# Antibody Fv designs against a heavy-metal-associated domain-containing protein

The target is a heavy-metal-associated domain-containing protein from Pseudomonadota.

Target sequence: MKTPQANIVVDVRQALSPQTGVELVNELVRELGVSRAWISPRTSRLVLVDFDPRQTDTQHILHTVTARGFDACLVGM

Starting Fv, with each chain numbered sequentially: VH: DVQLVESGGGLVQPGGSLRLSCTVSGISISDNAITWVRQAPGKGLEYIGYINLNGVPSYADSVKGRFTISKDTSKNTVYLQMNSLRAEDTAVYYCARDDYIVQANDLWGQGTLVTVSS VL: DIQMTQSPSTLSASVGDRVTITCQSSQNLDDLGLLSWYQQKPGKAPKLLIYWADSLQSGVPSRFSGSGSGTEFTLTISSLQPDDFATYYCAGDLLNKPLTFGQGTKLEIK

Predicted structure:
């Protein structure tokens, strides 16, 4: 059986502080369908997410970020 | 105080099946991802797969379709079900905590040996 | 999948020496990737030394350091101690790619 995998990069307009980054990652990794999430160590604005596209989508993940009050967009691939 | 203990290793014939367990104490697998890594005798480390805190597994291509990772949160235990075993699956199998902030395997069990041999 | 290539495969050194081990990634890890280093002694599980290329794991002696970016990374031991004779692995991770270990570098007593 094939397990679909998708990914997304979210750009947060202002760099995340260590504390707010940890809180955001903690929320994202607990989302249904998210397999991994982290903040790029080199670029503290990029939120990286691997997910199962059968269980969630890019707009839901983006909403999780913006609902916390961050001004963010999807990185155009 | 945090401990991961692998069990269930042993001798199995080619084509056989075996289930490994990773029993975790001191931390909850509901809050931590667990990675499986193996090491053939005299060889390097090889990623097998992991299971995240929500029970979503991921696999290396070398084992996809033959191995299944699952967990039982009530027992704080992660399982590696290995089917259609081959001689090249002979290895010490480790489980490790994948810290979701650091994104690295910072805590490891001692390993369990699986030998696939006629 | 990414490929991680370590050099040298085997290194002989004396206590007190400065030792450098390199790891090359087939893909750039700067924005979307992670790099870590592990130590493994015979009969033991691996131990995390360095994460995010240059961050020292808690409890690891300060003689260990990591550096590098892009596709080339190094692990340095500034003054080799008897406890440091082991095999060292780099591990690369990248968005939507599986974790991949280098083939290892065995550090032996000269």

All structures and changes in binding described here are computed, not measured.

## The CDR3 loops and the strand bearing Arg36

Against the target, the design with heavy-chain I101V and light-chain L95S is predicted to perform worse than the starting Fv. In CDR-H3, Ile101 rests on the target's helical Val22 and Val25, whereas the shorter valine reaches only Val22. In CDR-L3, Leu95 lies across target Asn7, Trp38, Leu48 and Val49. Serine keeps Trp38 and Leu48 and hydrogen-bonds to Asp50, but gives up the rest. Light-chain Asn96 gains a hydrogen bond to target Asn7, while light-chain Asp31 and Leu94 lose contacts. The new polar bonds probably do not repay the lost nonpolar packing, and the starting Fv remains the working design.

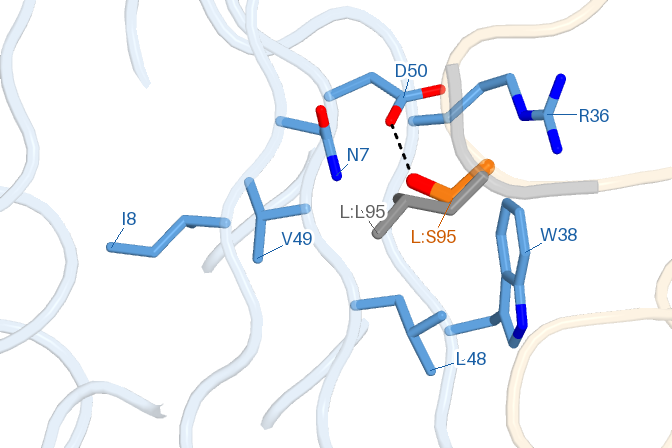
Light-chain L95S near target Asn7, Trp38, Leu48, Val49 and Asp50, with the old side chain gray, the new one orange and target residues blue. Each close-up shows one of several predicted models, with close polar atoms joined by dashes; the text goes by what most predictions agree on, which may be fewer bonds.

Heavy-chain Y50D with light-chain D93E yields a binder predicted to grip the target far less firmly than the working design. Tyr50, in CDR-H2, hydrogen-bonds to the backbone of target Ser35, and Asp93, in CDR-L3, forms a salt bridge with the adjacent Arg36. Aspartate lacks tyrosine's reach, while glutamate keeps the charge at position 93 but holds it farther out. The variant cannot be placed reliably on the target, so its contacts are unknown.

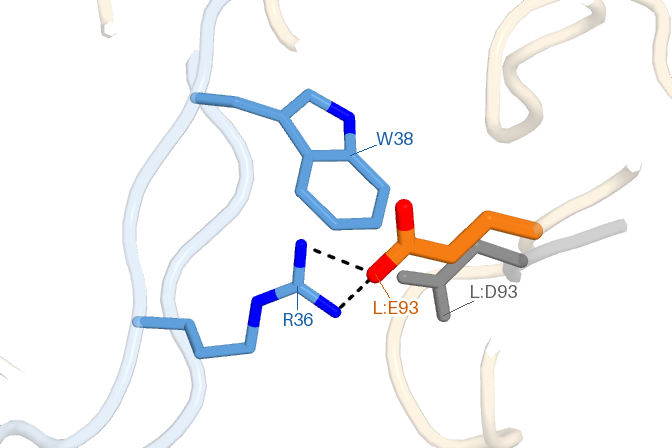
Light-chain D93E beside target Arg36 and Trp38.

## The target helix and the loop after Trp38

When heavy-chain L53T and light-chain D31N are modeled, the complex is strongly destabilized. Leu53, in CDR-H2, sits against Val29 and Arg30 of the target helix, and threonine offers less nonpolar surface there. Asp31, in CDR-L1, touches target Leu46 and bonds through its backbone to Ser40. Asparagine could in principle keep both contacts, though it removes a negative charge near target Arg42. No dependable binding geometry emerges to distinguish these effects.

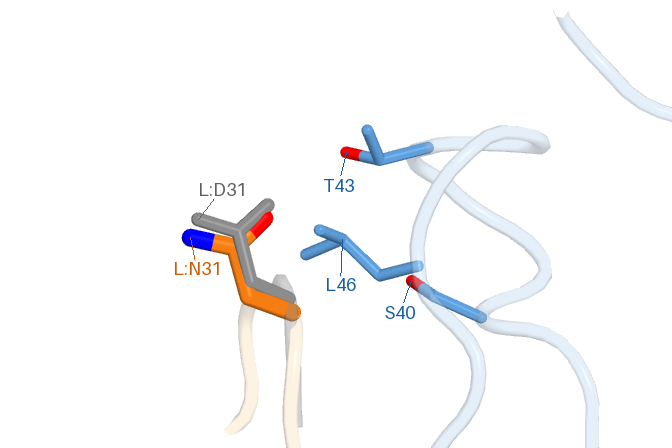
Light-chain D31N, overlaid on the working design's pose, with target Ser40, Thr43 and Leu46.

For heavy-chain S30Q with heavy-chain D31G, the predicted call is far worse. In CDR-H1, Ser30 only grazes target Arg30, but Asp31 forms a salt bridge with it. Glycine cannot supply that charge and may also loosen the loop. This is a plausible cause, although the variant's position on the target is unresolved and the larger glutamine may contribute.

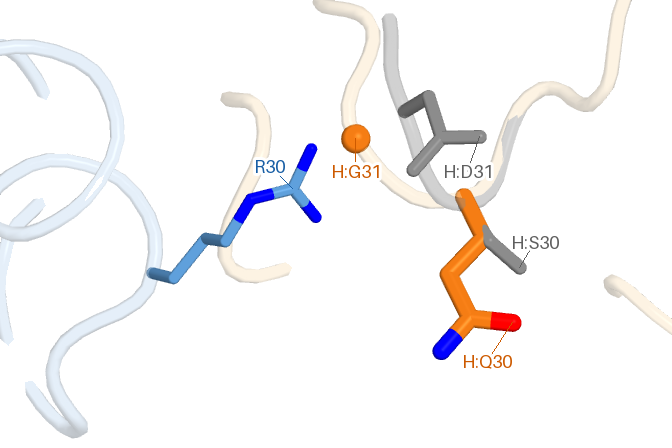
Heavy-chain S30Q and D31G, overlaid on the working design's pose, beside target Arg30.

With heavy-chain Y100M and light-chain K97Y, predicted binding comes out weaker than for the working design. Tyr100, in CDR-H3, covers target Val25, Asn26 and Val29 and hydrogen-bonds to Asn26. Methionine contacts Val22, Val25 and Asn26, leaving Val29 and losing the bond. In CDR-L3, Lys97 makes a backbone hydrogen bond to target Arg36, whereas tyrosine merely brushes that residue, and light-chain Leu94 loses its own bond to Arg36. Polar anchoring thus appears to suffer in both chains.

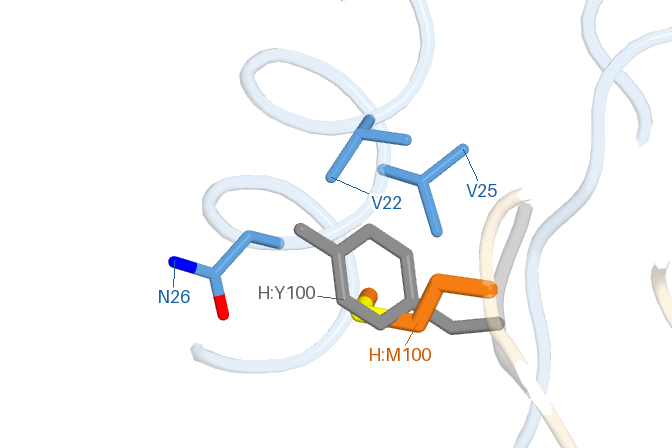
Heavy-chain Y100M against target Val22, Val25 and Asn26, with the earlier binder overlaid on the new pose.

Heavy-chain Y50W with heavy-chain N54D is predicted to be a strongly affinity-reducing change. Asn54, in CDR-H2, leans on target Arg30 and hydrogen-bonds to the backbone of Val29, Arg30 and Glu31, where the helix ends. Exposed carbonyls at a helix end suit an amide donor, and aspartate would face them with a negative charge instead. Tryptophan, meanwhile, adds bulk and lacks the hydroxyl of Tyr50. Both explanations are inferences, since the model finds no convincing arrangement for the complex.

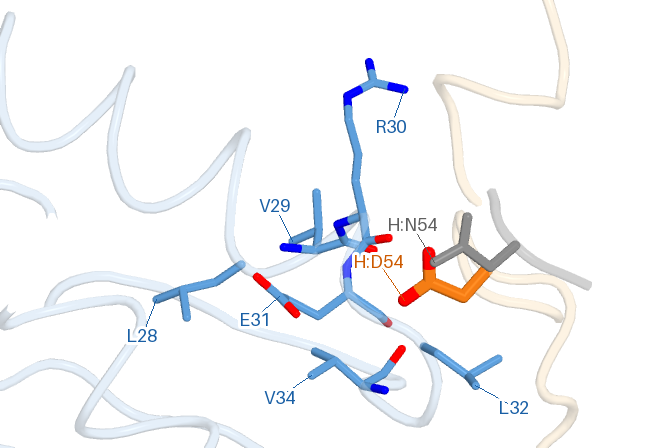
Heavy-chain N54D, overlaid on the working design's pose, near target Val29, Arg30, Glu31 and Val34.

## The edge near Asp50 and the surroundings of Arg30

Against the target, the design with heavy-chain I101M and light-chain N96G is predicted to perform better than the working design. Methionine keeps isoleucine's contacts with target Val22 and Val25. In CDR-L3, glycine gives up asparagine's packing on target Asn7 but retains the backbone hydrogen bond to Asp50. Heavy-chain Lys64 also comes to touch target Lys2. The contacts alone do not clearly explain the gain, though a flexible methionine may fit the helix better, or glycine may ease the turn of the loop. This becomes the working design, with both swaps carried forward.

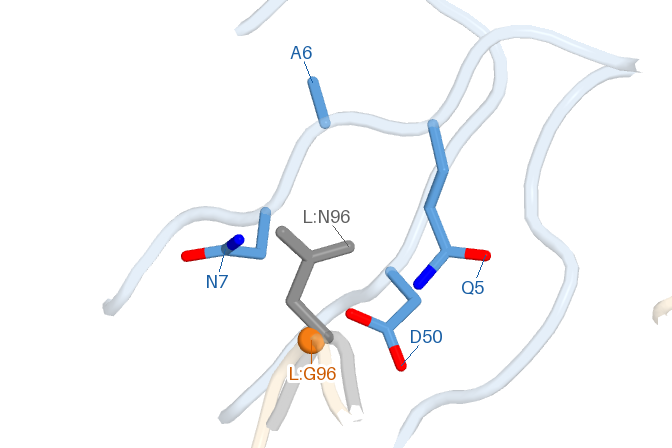
Light-chain N96G near target Gln5, Ala6, Asn7 and Asp50.

Heavy-chain L53D with heavy-chain N54Q yields a binder expected to hold the target far less firmly than the working design. Aspartate puts a charge where leucine covered target Val29 and Arg30. Glutamine preserves the amide of Asn54, but its extra methylene may carry that group past the backbone at the helix end. As with the earlier swaps at these positions, the variant has no trustworthy placement.

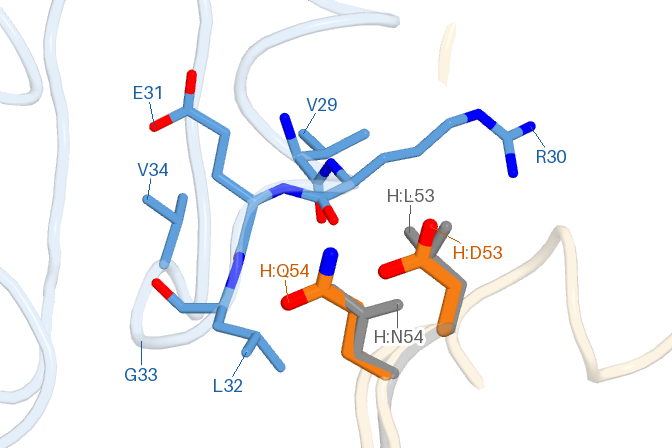
Heavy-chain L53D and N54Q, overlaid on the working design's pose, along target Val29 through Val34.

Modeling heavy-chain D31R with light-chain D54L gives a destabilized complex. The salt bridge from heavy-chain Asp31 is replaced by an arginine close to target Arg30, bringing like charges together. In CDR-L2, Asp54 has only a glancing contact with target Arg42, and leucine has no persistent one. Heavy-chain Met101 also leaves target Val25, and Lys64 leaves Lys2. Charge reversal is the likeliest cause, consistent with the design carrying heavy-chain D31G, although neither swap is tested alone.

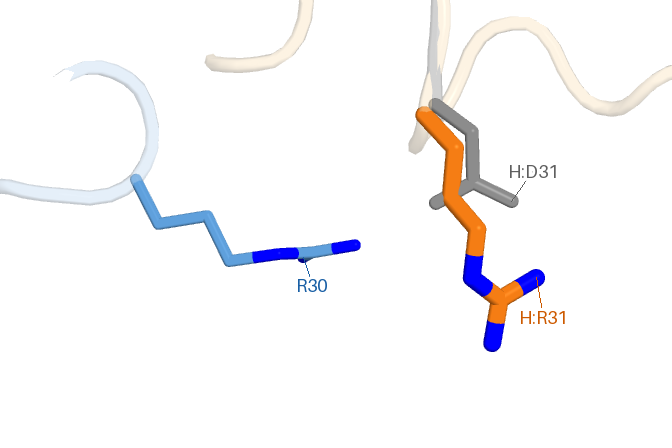
Heavy-chain D31R beside target Arg30.

## The Pro41 contact and the periphery

For light-chain L34A with light-chain W52Y, the computed call is no appreciable difference. Leu34, in CDR-L1, contacts target Trp38 and Pro41, and alanine reaches neither consistently. In CDR-L2, tyrosine lies against Pro41 as tryptophan did, preserving the favorable pairing of an aromatic ring with proline. Heavy-chain Gln103 loses its hydrogen bond to target Ala37, and light-chain Leu32 leaves Leu48. These contacts may be dispensable, or tyrosine may compensate for them. The swaps are not carried forward.

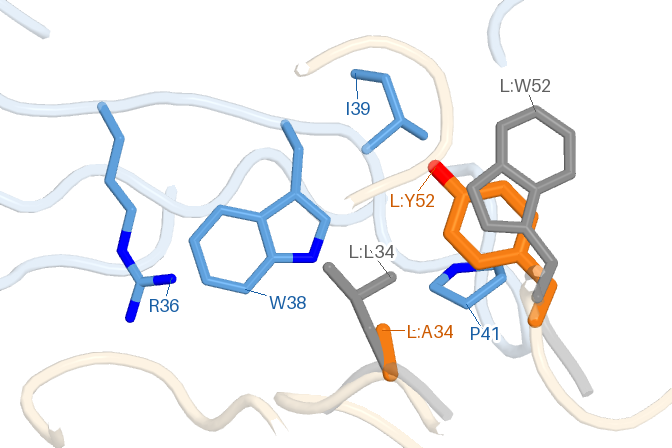
Light-chain L34A and W52Y near target Trp38, Ile39 and Pro41.

With light-chain Q57E and light-chain G96N, modeled binding comes out weaker than for the working design. Position 57, in CDR-L2, makes no lasting target contact as either residue. Restoring Asn96 recovers the packing on target Asn7 and keeps the backbone bond to Asp50, so the added contact brings no net benefit. This suggests that glycine contributed to the earlier gain, though an indirect effect of the new glutamate cannot be excluded.

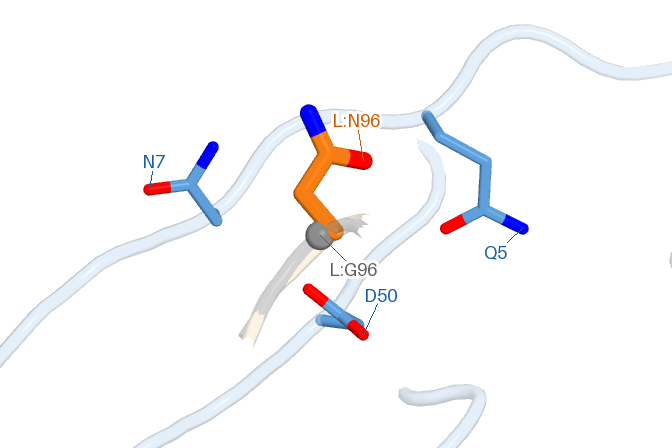
Light-chain G96N near target Gln5, Asn7 and Asp50.

Heavy-chain D98N with light-chain S55K is predicted to be an affinity-enhancing change. Neither position, in CDR-H3 and CDR-L2 respectively, contacts the target steadily before or after. Elsewhere, heavy-chain Val56 settles against target Gly33 and Ser35, and heavy-chain Gln103 trades its hydrogen bond to Ala37 for packing on Arg36. The effect is presumably indirect, perhaps through loop shape or a more positive overall charge, and cannot be assigned to either swap. Both are retained in the new working design.

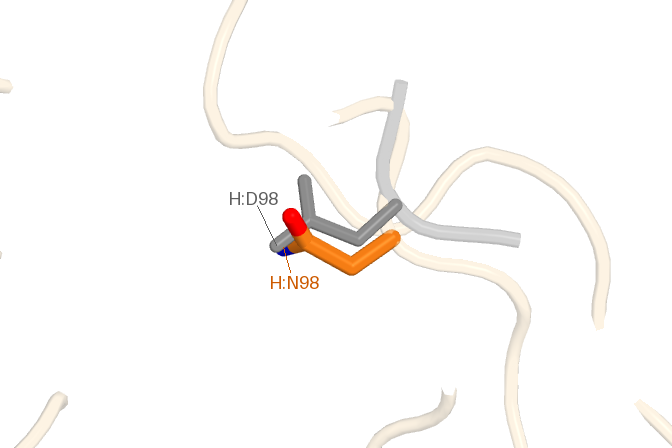
Heavy-chain D98N, with no target residue near enough to be drawn.

## Contacts at Ser35, Arg42 and Asn26

Against the target, the design with heavy-chain Y50A and light-chain D31T is predicted to fare far worse than the working design. Tyr50 now hydrogen-bonds to both the backbone and side chain of target Ser35 and rests on Ser35 and Arg36, a span that alanine cannot cover. Light-chain Asp31 now bonds to target Thr43 in addition to contacting Ser40 and Leu46. Threonine, like asparagine before it, removes the carboxylate. The variant's contacts cannot be read because its placement is uncertain.

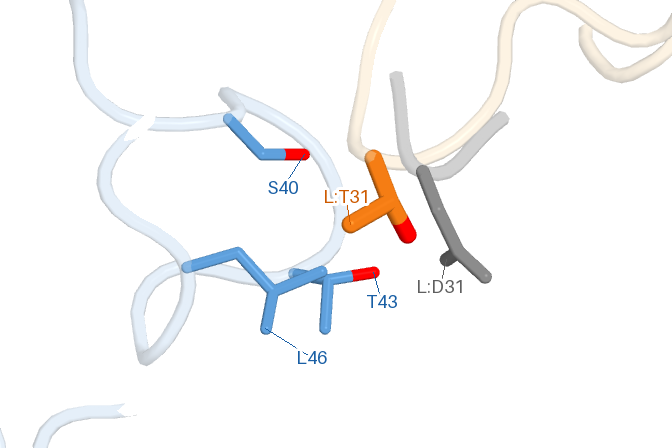
Light-chain D31T, overlaid on the working design's pose, with target Ser40, Thr43 and Leu46.

Light-chain D30E with light-chain G96Y yields a binder with a far looser predicted grip than the working design. In CDR-L1, glutamate preserves aspartate's packing and salt bridge with target Arg42, although neighboring Asp31 loses its bond to Thr43. Tyr96 touches target Asn7 but forfeits the backbone hydrogen bond to Asp50. Position 96 is the more likely source of the decline, since both asparagine and tyrosine reach Asn7 there and both appear in designs that trail their glycine counterparts.

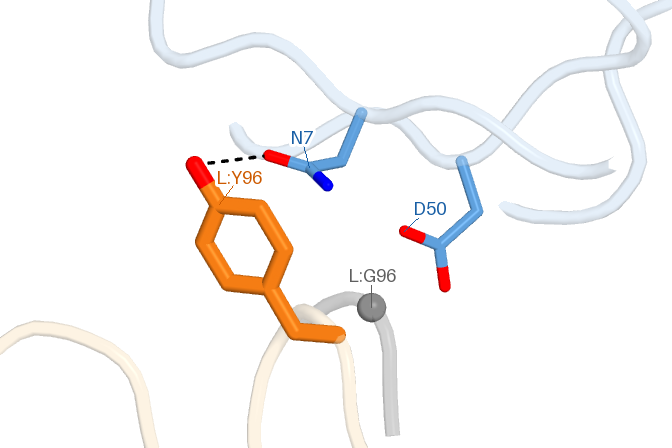
Light-chain G96Y beside target Asn7 and Asp50.

When heavy-chain Y50E and heavy-chain Y100W are modeled, the complex is destabilized. Glutamate maintains none of Tyr50's contacts with target Ser35 and Arg36. Tryptophan lies on target Val22, Val25 and Asn26 but, like methionine earlier, loses Val29 and the hydrogen bond to Asn26. Heavy-chain Met101 leaves Val25, possibly crowded by the larger ring, and heavy-chain Gln103 reverts from Arg36 to Ala37. Losing either tyrosine could account for the result.

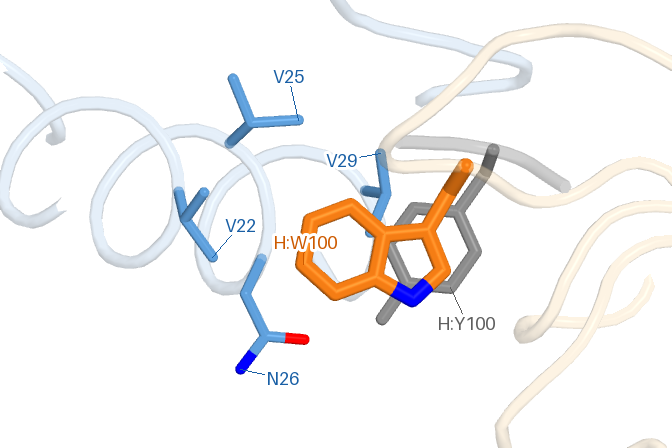
Heavy-chain Y100W against target Val22, Val25, Asn26 and Val29.

## The assembled interface

The best design overall carries heavy-chain D98N and I101M with light-chain S55K and N96G. It is predicted to bind far better than the starting Fv, and its interface is modeled with moderate confidence.

Final sequence: VH: DVQLVESGGGLVQPGGSLRLSCTVSGISISDNAITWVRQAPGKGLEYIGYINLNGVPSYADSVKGRFTISKDTSKNTVYLQMNSLRAEDTAVYYCARNDYMVQANDLWGQGTLVTVSS VL: DIQMTQSPSTLSASVGDRVTITCQSSQNLDDLGLLSWYQQKPGKAPKLLIYWADKLQSGVPSRFSGSGSGTEFTLTISSLQPDDFATYYCAGDLLGKPLTFGQGTKLEIK

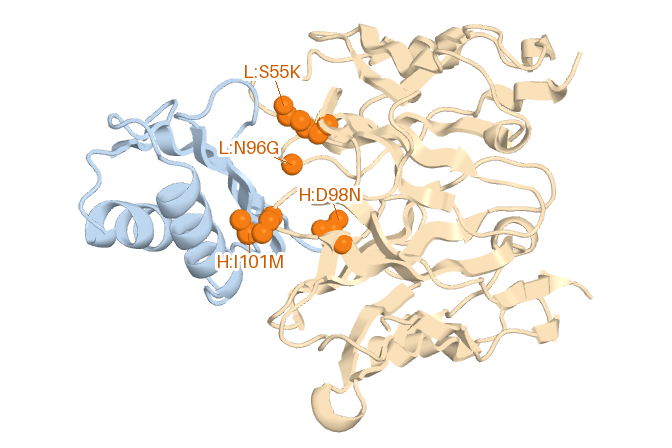
The final complex, with the target pale blue, the binder pale orange and side chains that differ from the start as orange spheres.

Because every design pairs two swaps, the preferences at single positions remain inferences. Along the target helix, the predictions favor a long nonpolar side chain at heavy-chain 101, over Val22 and Val25, and tyrosine at heavy-chain 100, which combines packing on Val29 with a bond to Asn26. Near target Arg30, they favor keeping heavy-chain Asp31, Leu53 and Asn54, although of these only Asn54 retains a clear contact in the final model.

Across the target strands, the predictions favor heavy-chain Tyr50 at Ser35, light-chain Asp93 opposite Arg36, and light-chain Leu95 over Trp38, Leu48 and Val49. Glycine is preferred at light-chain 96, within a CDR-L3 whose backbone bonds to Arg36 and Asp50. At the target loop from Ser40 to Thr43, they favor an acidic residue at light-chain 30, aspartate at light-chain 31 and an aromatic ring at light-chain 52, while light-chain 34 appears more tolerant.

The predictions disfavor replacing either heavy-chain tyrosine, placing a positive charge against target Arg30, shortening the side chains that cover the nonpolar patches at Val25 and Leu48, and adding bulk at light-chain 96.